# Mutating a minibinder against an Agaricales redoxin domain-containing protein

The target is a redoxin domain-containing protein from Agaricales.

Target sequence: MESLTGCGAPGIGVPGAFTTPCNAHLPGYIENYDKFKEKGVNEIYVFAVNDAFVMKAWKEKLAPNGTPIHFIADDKGAFVGSIGLIFDASGLLGGPRSKRFAIVTDGDKAVSVAVEEAPPNVTVTGAEAVLATL

Starting binder sequence: GLTDNERWQELVERGDSAPLQRFALFMRLIEEARRRRAQGDPEEVQRHLLREFARGYAESPAIGELRADHTFYDADLSEPLIPLSVAEAERRRQ

Predicted starting complex, target first:
């Protein structure tokens, strides 16, 4: 396994801010941020199909003392849709949402990928699982 | 059949997947937009993103099919990070 170059960046997609599985998913990344940095990660990004006001409030709830992790609103779902990681969450969340995924990039290349088979589950996309692949 | 996870892992192993190239390009563009936004010059950020987007076209034609309405909002910022397609950014420059 090749080491990341210090330009590594996990991009984490989640179905929705404030939902129980997403609230359980992100603390591992927040708590283990320094371990990711030791492995050559430069930045960590979280994406959701939510507006920016929701994402801001969610970041403050999850990390009241702050976090270097960047929370990004893909409010129209255009980004996750363009890469094929969107699903119909109309029954629970009222519209299309991001699947749960973790894609690690290093510079211009994706170097690992994990996609949950069921969006409410946090297994292969959890912080410890992703950290173990680095 | 393959699981979704296995399917995506095969795309990473191939190394030439358009969706993954698109993801990597946008991750880099988001990072650059954040860096340049801290300098407080929205027009310079737009010009930089246009140049990087055009470079991505030259290196991977599949990236050039991205839609014009790709935008992002950083939770810590009040304005969009990646507002425009190359074509729309070029029109605004004129």
């Amino acid at each position: 396994m090749e080491s990341l170059t210090g330009c590594g960046a996990p991009g984490i997609g989640v179905p929705g801010a404030f939902t129980t599985p997403c609230n359980a998913h992100l603390p591992g990344y927040i708590e283990n941020y320094d371990k990711f940095k030791e492995k050559g990660v430069n930045e960590i990004y979280v994406f959701a199909v939510n507006d920016a006001f929701v994402m801001k409030a969610w970041k403050e709830k999850l990390a009241p003392n702050g976090t270097p992790i960047h929370f990004i609103a893909d409010d129209k779902g255009a980004f996750v849709g363009s890469i094929g990681l969107i699903f119909d969450a109309s029954g629970l969340l009222g519209g299309p949402r991001s699947k749960r995924f973790a894609i690690v990039t290093d510079g211009d290349k994706a170097v690992s990928v994990a996609v949950e088979e069921a969006p409410p589950n946090v297994t292969v996309t959890g912080a410890e699982a992703v950290l173990a692949t680095l | 059949g393959l699981t979704d996870n296995e399917r995506w892992q095969e795309l990473v192993e191939r190394g030439d997947s358009a969706p993954l190239q698109r993801f990597a390009l946008f991750m880099r563009l988001i990072e650059e937009a954040r860096r340049r936004r801290a300098q407080g010059d929205p027009e310079e950020v737009q010009r930089h993103l246009l140049r990087e987007f055009a470079r991505g076209y030259a290196e991977s034609p599949a990236i050039g099919e991205l839609r014009a309405d790709h935008t992002f909002y950083d939770a810590d910022l009040s304005e969009p990070l990646i507002p425009l397609s190359v074509a729309e950014a070029e029109r605004r420059r004129q």

All structures and binding outcomes here are computed predictions, not measurements.

## R34I

The R34I mutant's predicted affinity probably stays level with the reference, our starting design. In the binder's second helix, R34 rests against target H70 and hydrogen-bonds to it. Isoleucine keeps only the packing, but binder D74 picks up a hydrogen bond to the same histidine, which may compensate. We keep R34.

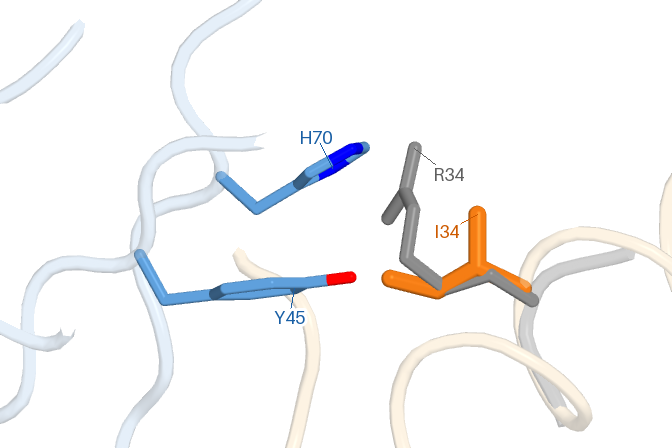
R34I near target Y45 and H70, with the old side chain gray, the new one orange and target residues blue. The close-ups each come from a single predicted structure, whose polar contacts are dashed; the discussion ignores those that don't recur across predictions.

## Q9R and R34Y

With Q9R and R34Y together, predicted binding suffers. Binder Q9, in the first helix, lies against target V113, while R34 engages target H70. The mutant cannot be placed reliably on the target, so there are no new contacts to read, and either mutation could be responsible.

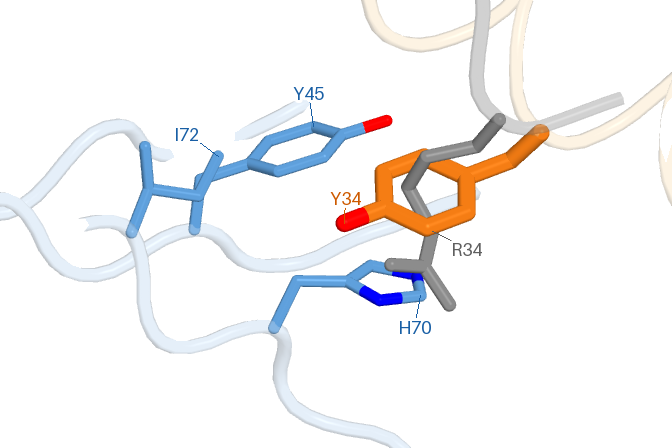
R34Y with target Y45, H70 and I72.

## N5F

Incorporating N5F is expected to reduce affinity sharply. In the binder's first helix, N5 hydrogen-bonds to the backbone of target V115, and its own backbone bonds to target E117. The mutant's placement is uncertain, but a phenyl ring cannot replace the amide's hydrogen bond, so this site probably needs a small polar group.

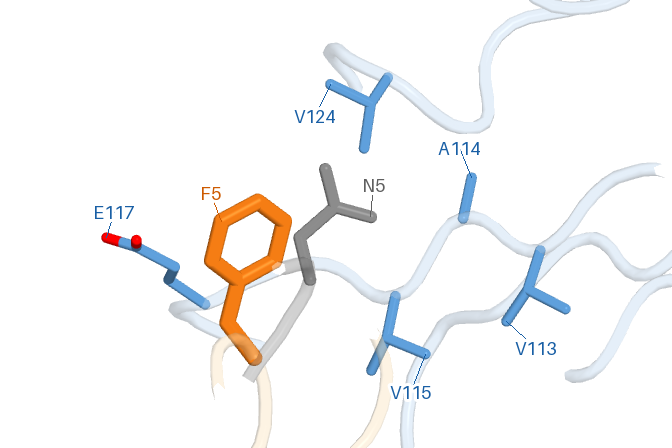
N5F beside target V113, A114, V115 and E117.

## D4E

D4E against the reference is a tie in predicted binding. Either acid at this first-helix position forms a salt bridge with target K99 and a backbone hydrogen bond to target E117, whose like charge sits nearby. The longer glutamate adds packing against target K99 and V115 without evident benefit, so D4 stays.

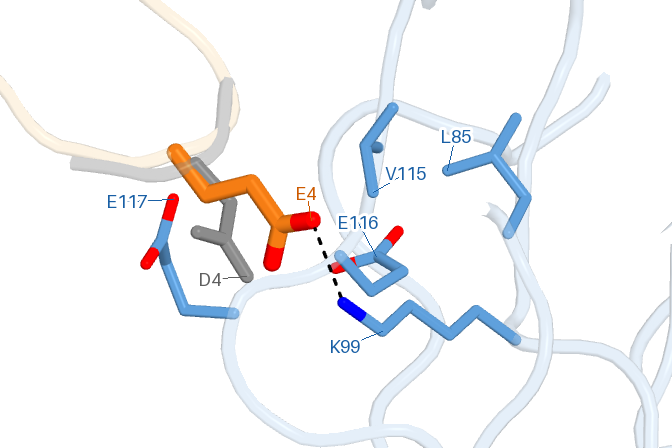
D4E among target L85, K99, V115 and E117.

## W8L

By the model's reckoning, W8L is a far weaker binder than the reference. From the first helix, the indole of W8 spans a hydrophobic patch formed by target L85, V113 and V115. No dependable arrangement emerges for the mutant. Leucine is also hydrophobic, but presumably too small to cover that surface.

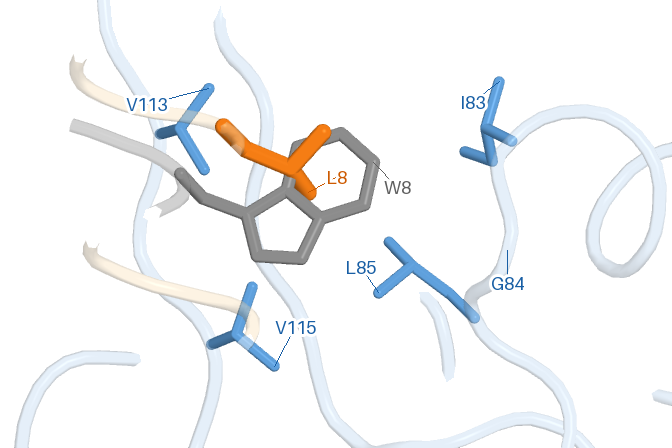
W8L with target L85, V113 and V115.

## T3I and V12F

With T3I and V12F, computed affinity probably sinks far below the reference. Binder T3, just before the first helix, hydrogen-bonds to target E117, and V12, within the helix, lies along target V111, S112 and V113. The mutant's position is unresolved. Losing the hydroxyl or crowding the target strand with a ring could each be costly, and we cannot separate them.

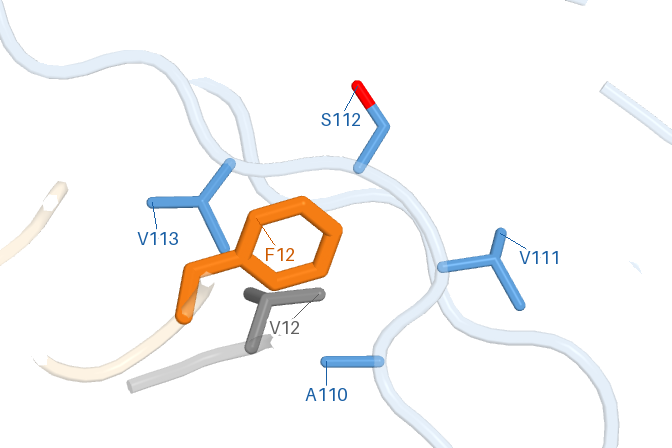
V12F along target A110, V111, S112 and V113.

## A24G

As for A24G, modelled binding suffers. In the binder's second helix, A24 sits against target D108 and K109, whereas glycine only grazes target T105 and D108. The methyl group probably fills useful space, and glycine may also loosen the helix.

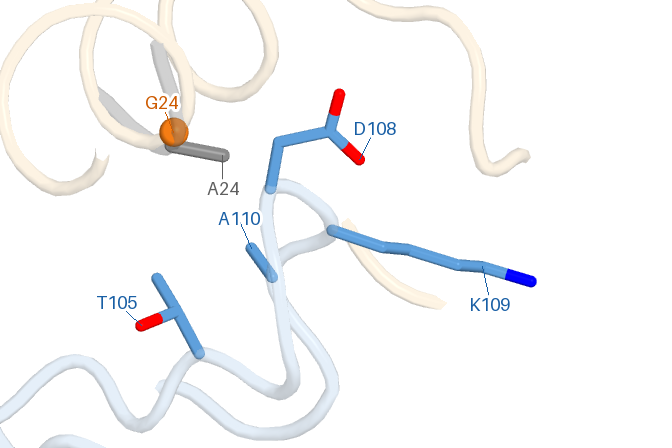
A24G near target T105, D108 and K109.

## R22E

Introducing R22E is predicted to lower affinity. Binder R22, also in the second helix, leans on target S82 and hydrogen-bonds to its backbone. Glutamate makes no lasting contact, plausibly because it is shorter and cannot donate a hydrogen bond to a carbonyl.

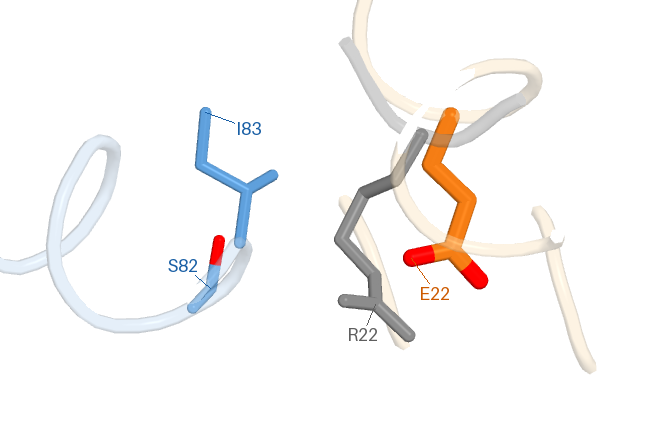
R22E beside target S82 and I83.

## A24F and F26L

Comparing A24F plus F26L with the reference, the predicted advantage goes to the reference. Both sit in the binder's second helix. F24 adds target T105 and A110 to alanine's contacts, and L26 still meets target F79.

Contacts elsewhere rearrange: binder W8 reaches target I103, but binder L20 leaves it, and binder V12 loses target V111 and S112. The larger residue at 24 may displace its neighbours, though the smaller one at 26 could equally be at fault.

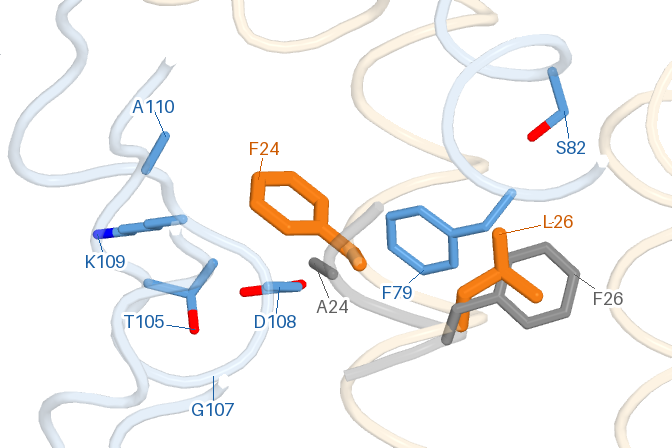
A24F and F26L with target F79, T105, D108, K109 and A110.

## V12L and F72L

The model makes the mutant carrying V12L and F72L a stronger binder than the reference. In the binder's first helix, L12 keeps valine's contacts with target V111 through V113 and extends to A110. On the binder's strand, L72 retains target I72 and F79 and adds target D74.

Meanwhile, binder Q9 trades its packing against target V113 for a hydrogen bond to that residue's backbone, and binder E31 loses its bond to target N42. The flexible leucines may fit these surfaces better, but neither can be credited alone. Both enter the reference.

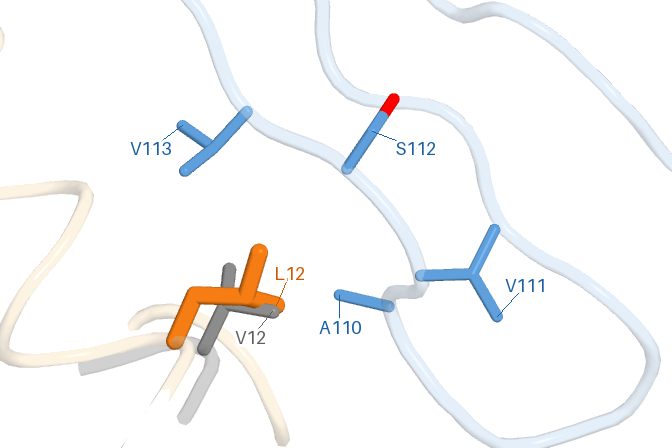
V12L along target A110, V111, S112 and V113.

## A18P

The A18P mutant's predicted affinity probably rises above the new reference. Neither alanine nor proline at this position, early in the binder's second helix, engages the target consistently, so contacts do not explain the gain. Proline might stiffen the start of the helix. We carry it forward.

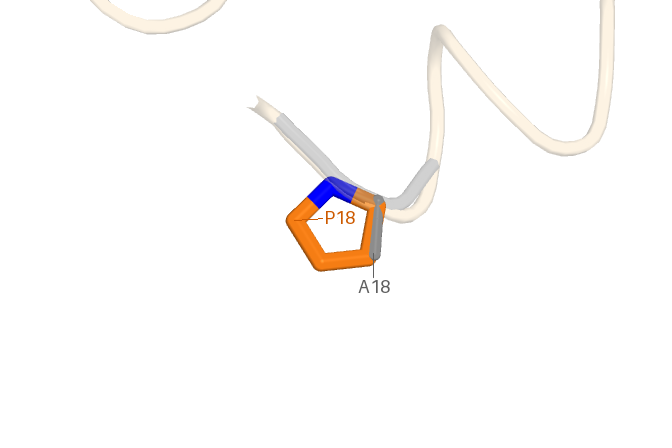
A18P, with no target residue close enough to draw.

## Q9E

With Q9E, computed binding suffers. Binder Q9 now hydrogen-bonds to the backbone of target V113, which glutamate merely brushes. Since the side chains are nearly the same shape, the likely cost is exchanging an amide that can donate a hydrogen bond for a carboxylate that cannot.

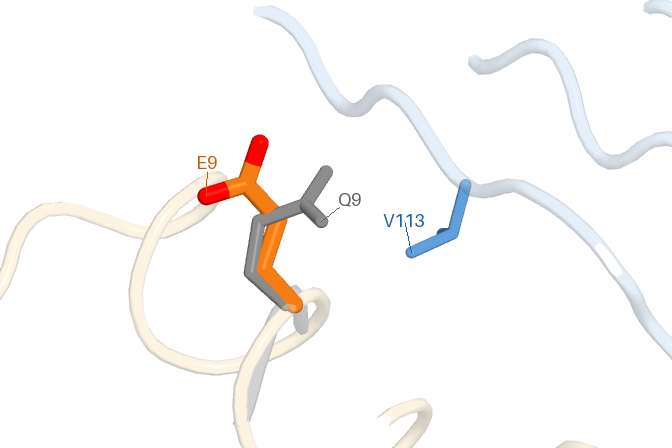
Q9E beside target V113.

## W8G

Incorporating W8G is expected to cut affinity severely. The tryptophan's contacts with target L85, V113 and V115 vanish, leaving glycine in faint contact with target S82, I83 and G84. Binder D4 also loses its bonds to target K99 and E117. Together with W8L, this suggests that the large ring holds the first helix in place.

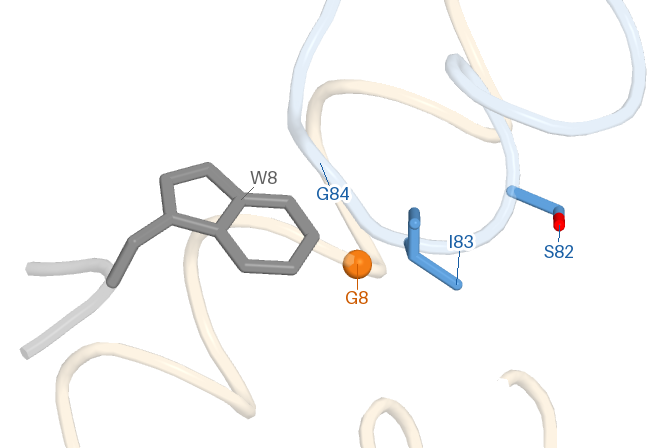
W8G near target S82, I83 and G84, with the old binder laid onto the new pose.

## D4F and I30Y

D4F plus I30Y against the reference gives a large predicted advantage to the reference. Binder F4 lies against target V115 and E117 and keeps the backbone hydrogen bond, but gives up the salt bridge to K99. In the second helix, Y30 retains target Y45 while exchanging target F47 for I72.

The lost charge pair is a reasonable suspect, since D4E preserved it and was tolerated, but the tyrosine may contribute too.

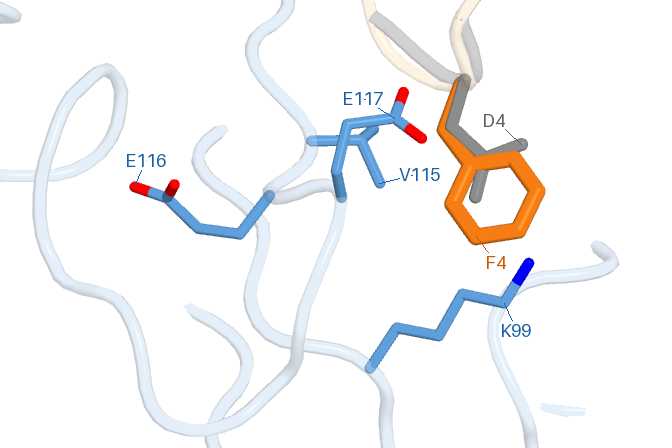
D4F among target K99, V115, E116 and E117.

## D76Y

The model rates D76Y a much weaker binder than the reference. In the loop after the binder's strand, D76 forms salt bridges with target K56 and K59. Tyrosine instead hydrogen-bonds to target S82, and the binder shifts: its L72 loses target I72 and D74, and its Y73 loses target A52. The acid probably tethers this end of the interface.

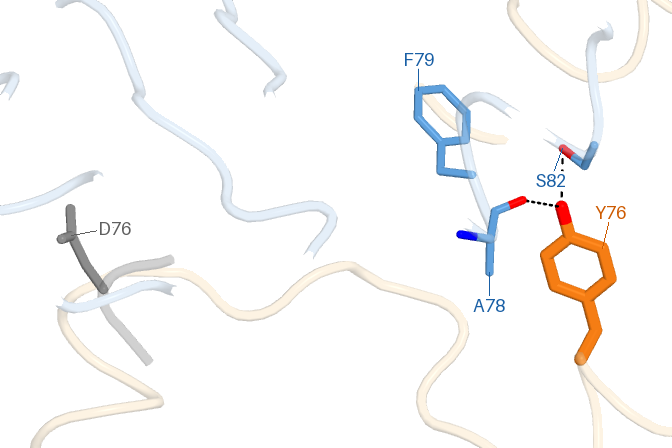
D76Y near target A78, F79 and S82, with the old binder laid onto the new pose.

## H70I

The H70I mutant's modelled affinity probably climbs above the reference. On the binder's strand, H70 at this stage contacts only target A78, while isoleucine reaches both A78 and F79. A branched hydrocarbon likely suits this nonpolar helix surface better than a polar imidazole. The reference takes on I70.

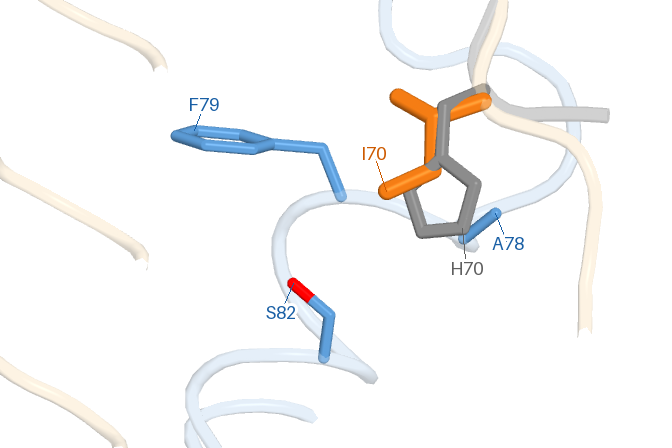
H70I against target A78, F79 and S82.

## L50M

With L50M, predicted binding improves. This position lies in the binder's third helix, and neither side chain makes a persistent target contact. Binder F23 loses its touch on target G11, which hardly explains a gain, so the effect may come from packing within the binder. We keep M50.

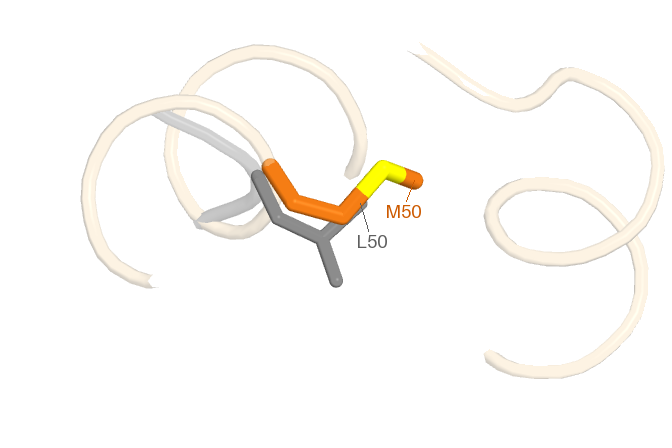
L50M, with no target residue close enough to draw.

## The final design

The best design combines V12L, A18P, L50M, H70I and F72L. It is predicted to bind far better than the start, with a confidently modelled interface.

Final binder sequence: GLTDNERWQELLERGDSPPLQRFALFMRLIEEARRRRAQGDPEEVQRHLMREFARGYAESPAIGELRADITLYDADLSEPLIPLSVAEAERRRQ

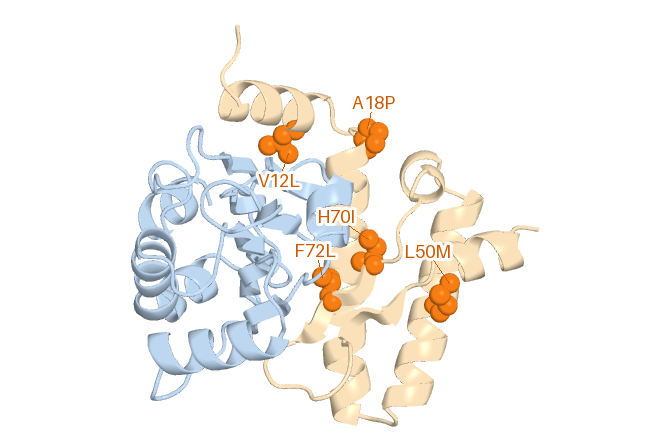
The final complex, with the target pale blue, the binder pale orange and side chains that differ from the start as orange spheres.

## What this target wants

Along the binder's first helix, the predictions favor a large aromatic at 8, covering target L85, V113 and V115, and amides at 5 and 9 that bond to the target backbone. They also favor an acid at 4, facing target K99, and leucine at 12, though that was tested only alongside leucine at 72.

The second helix supplies a hydrophobic face, with F23, F26, M27 and I30 covering target Y45, F47, F79 and I83, although none was mutated alone. Here the predictions favor arginine at 22 for the backbone of target S82 and alanine at 24, while 34 tolerates isoleucine.

Around the binder's strand, Y73 and A75 pair with the backbone of target A73 and F71. The predictions favor aliphatic residues at 70 and 72 against target F79, and aspartate at 76 near target K56 and K59. Away from the interface, they prefer P18 and M50.

They argue against shrinking W8, putting glycine at 24, placing acids at 9 or 22, and replacing the polar anchors at 5 and 76 with aromatic rings.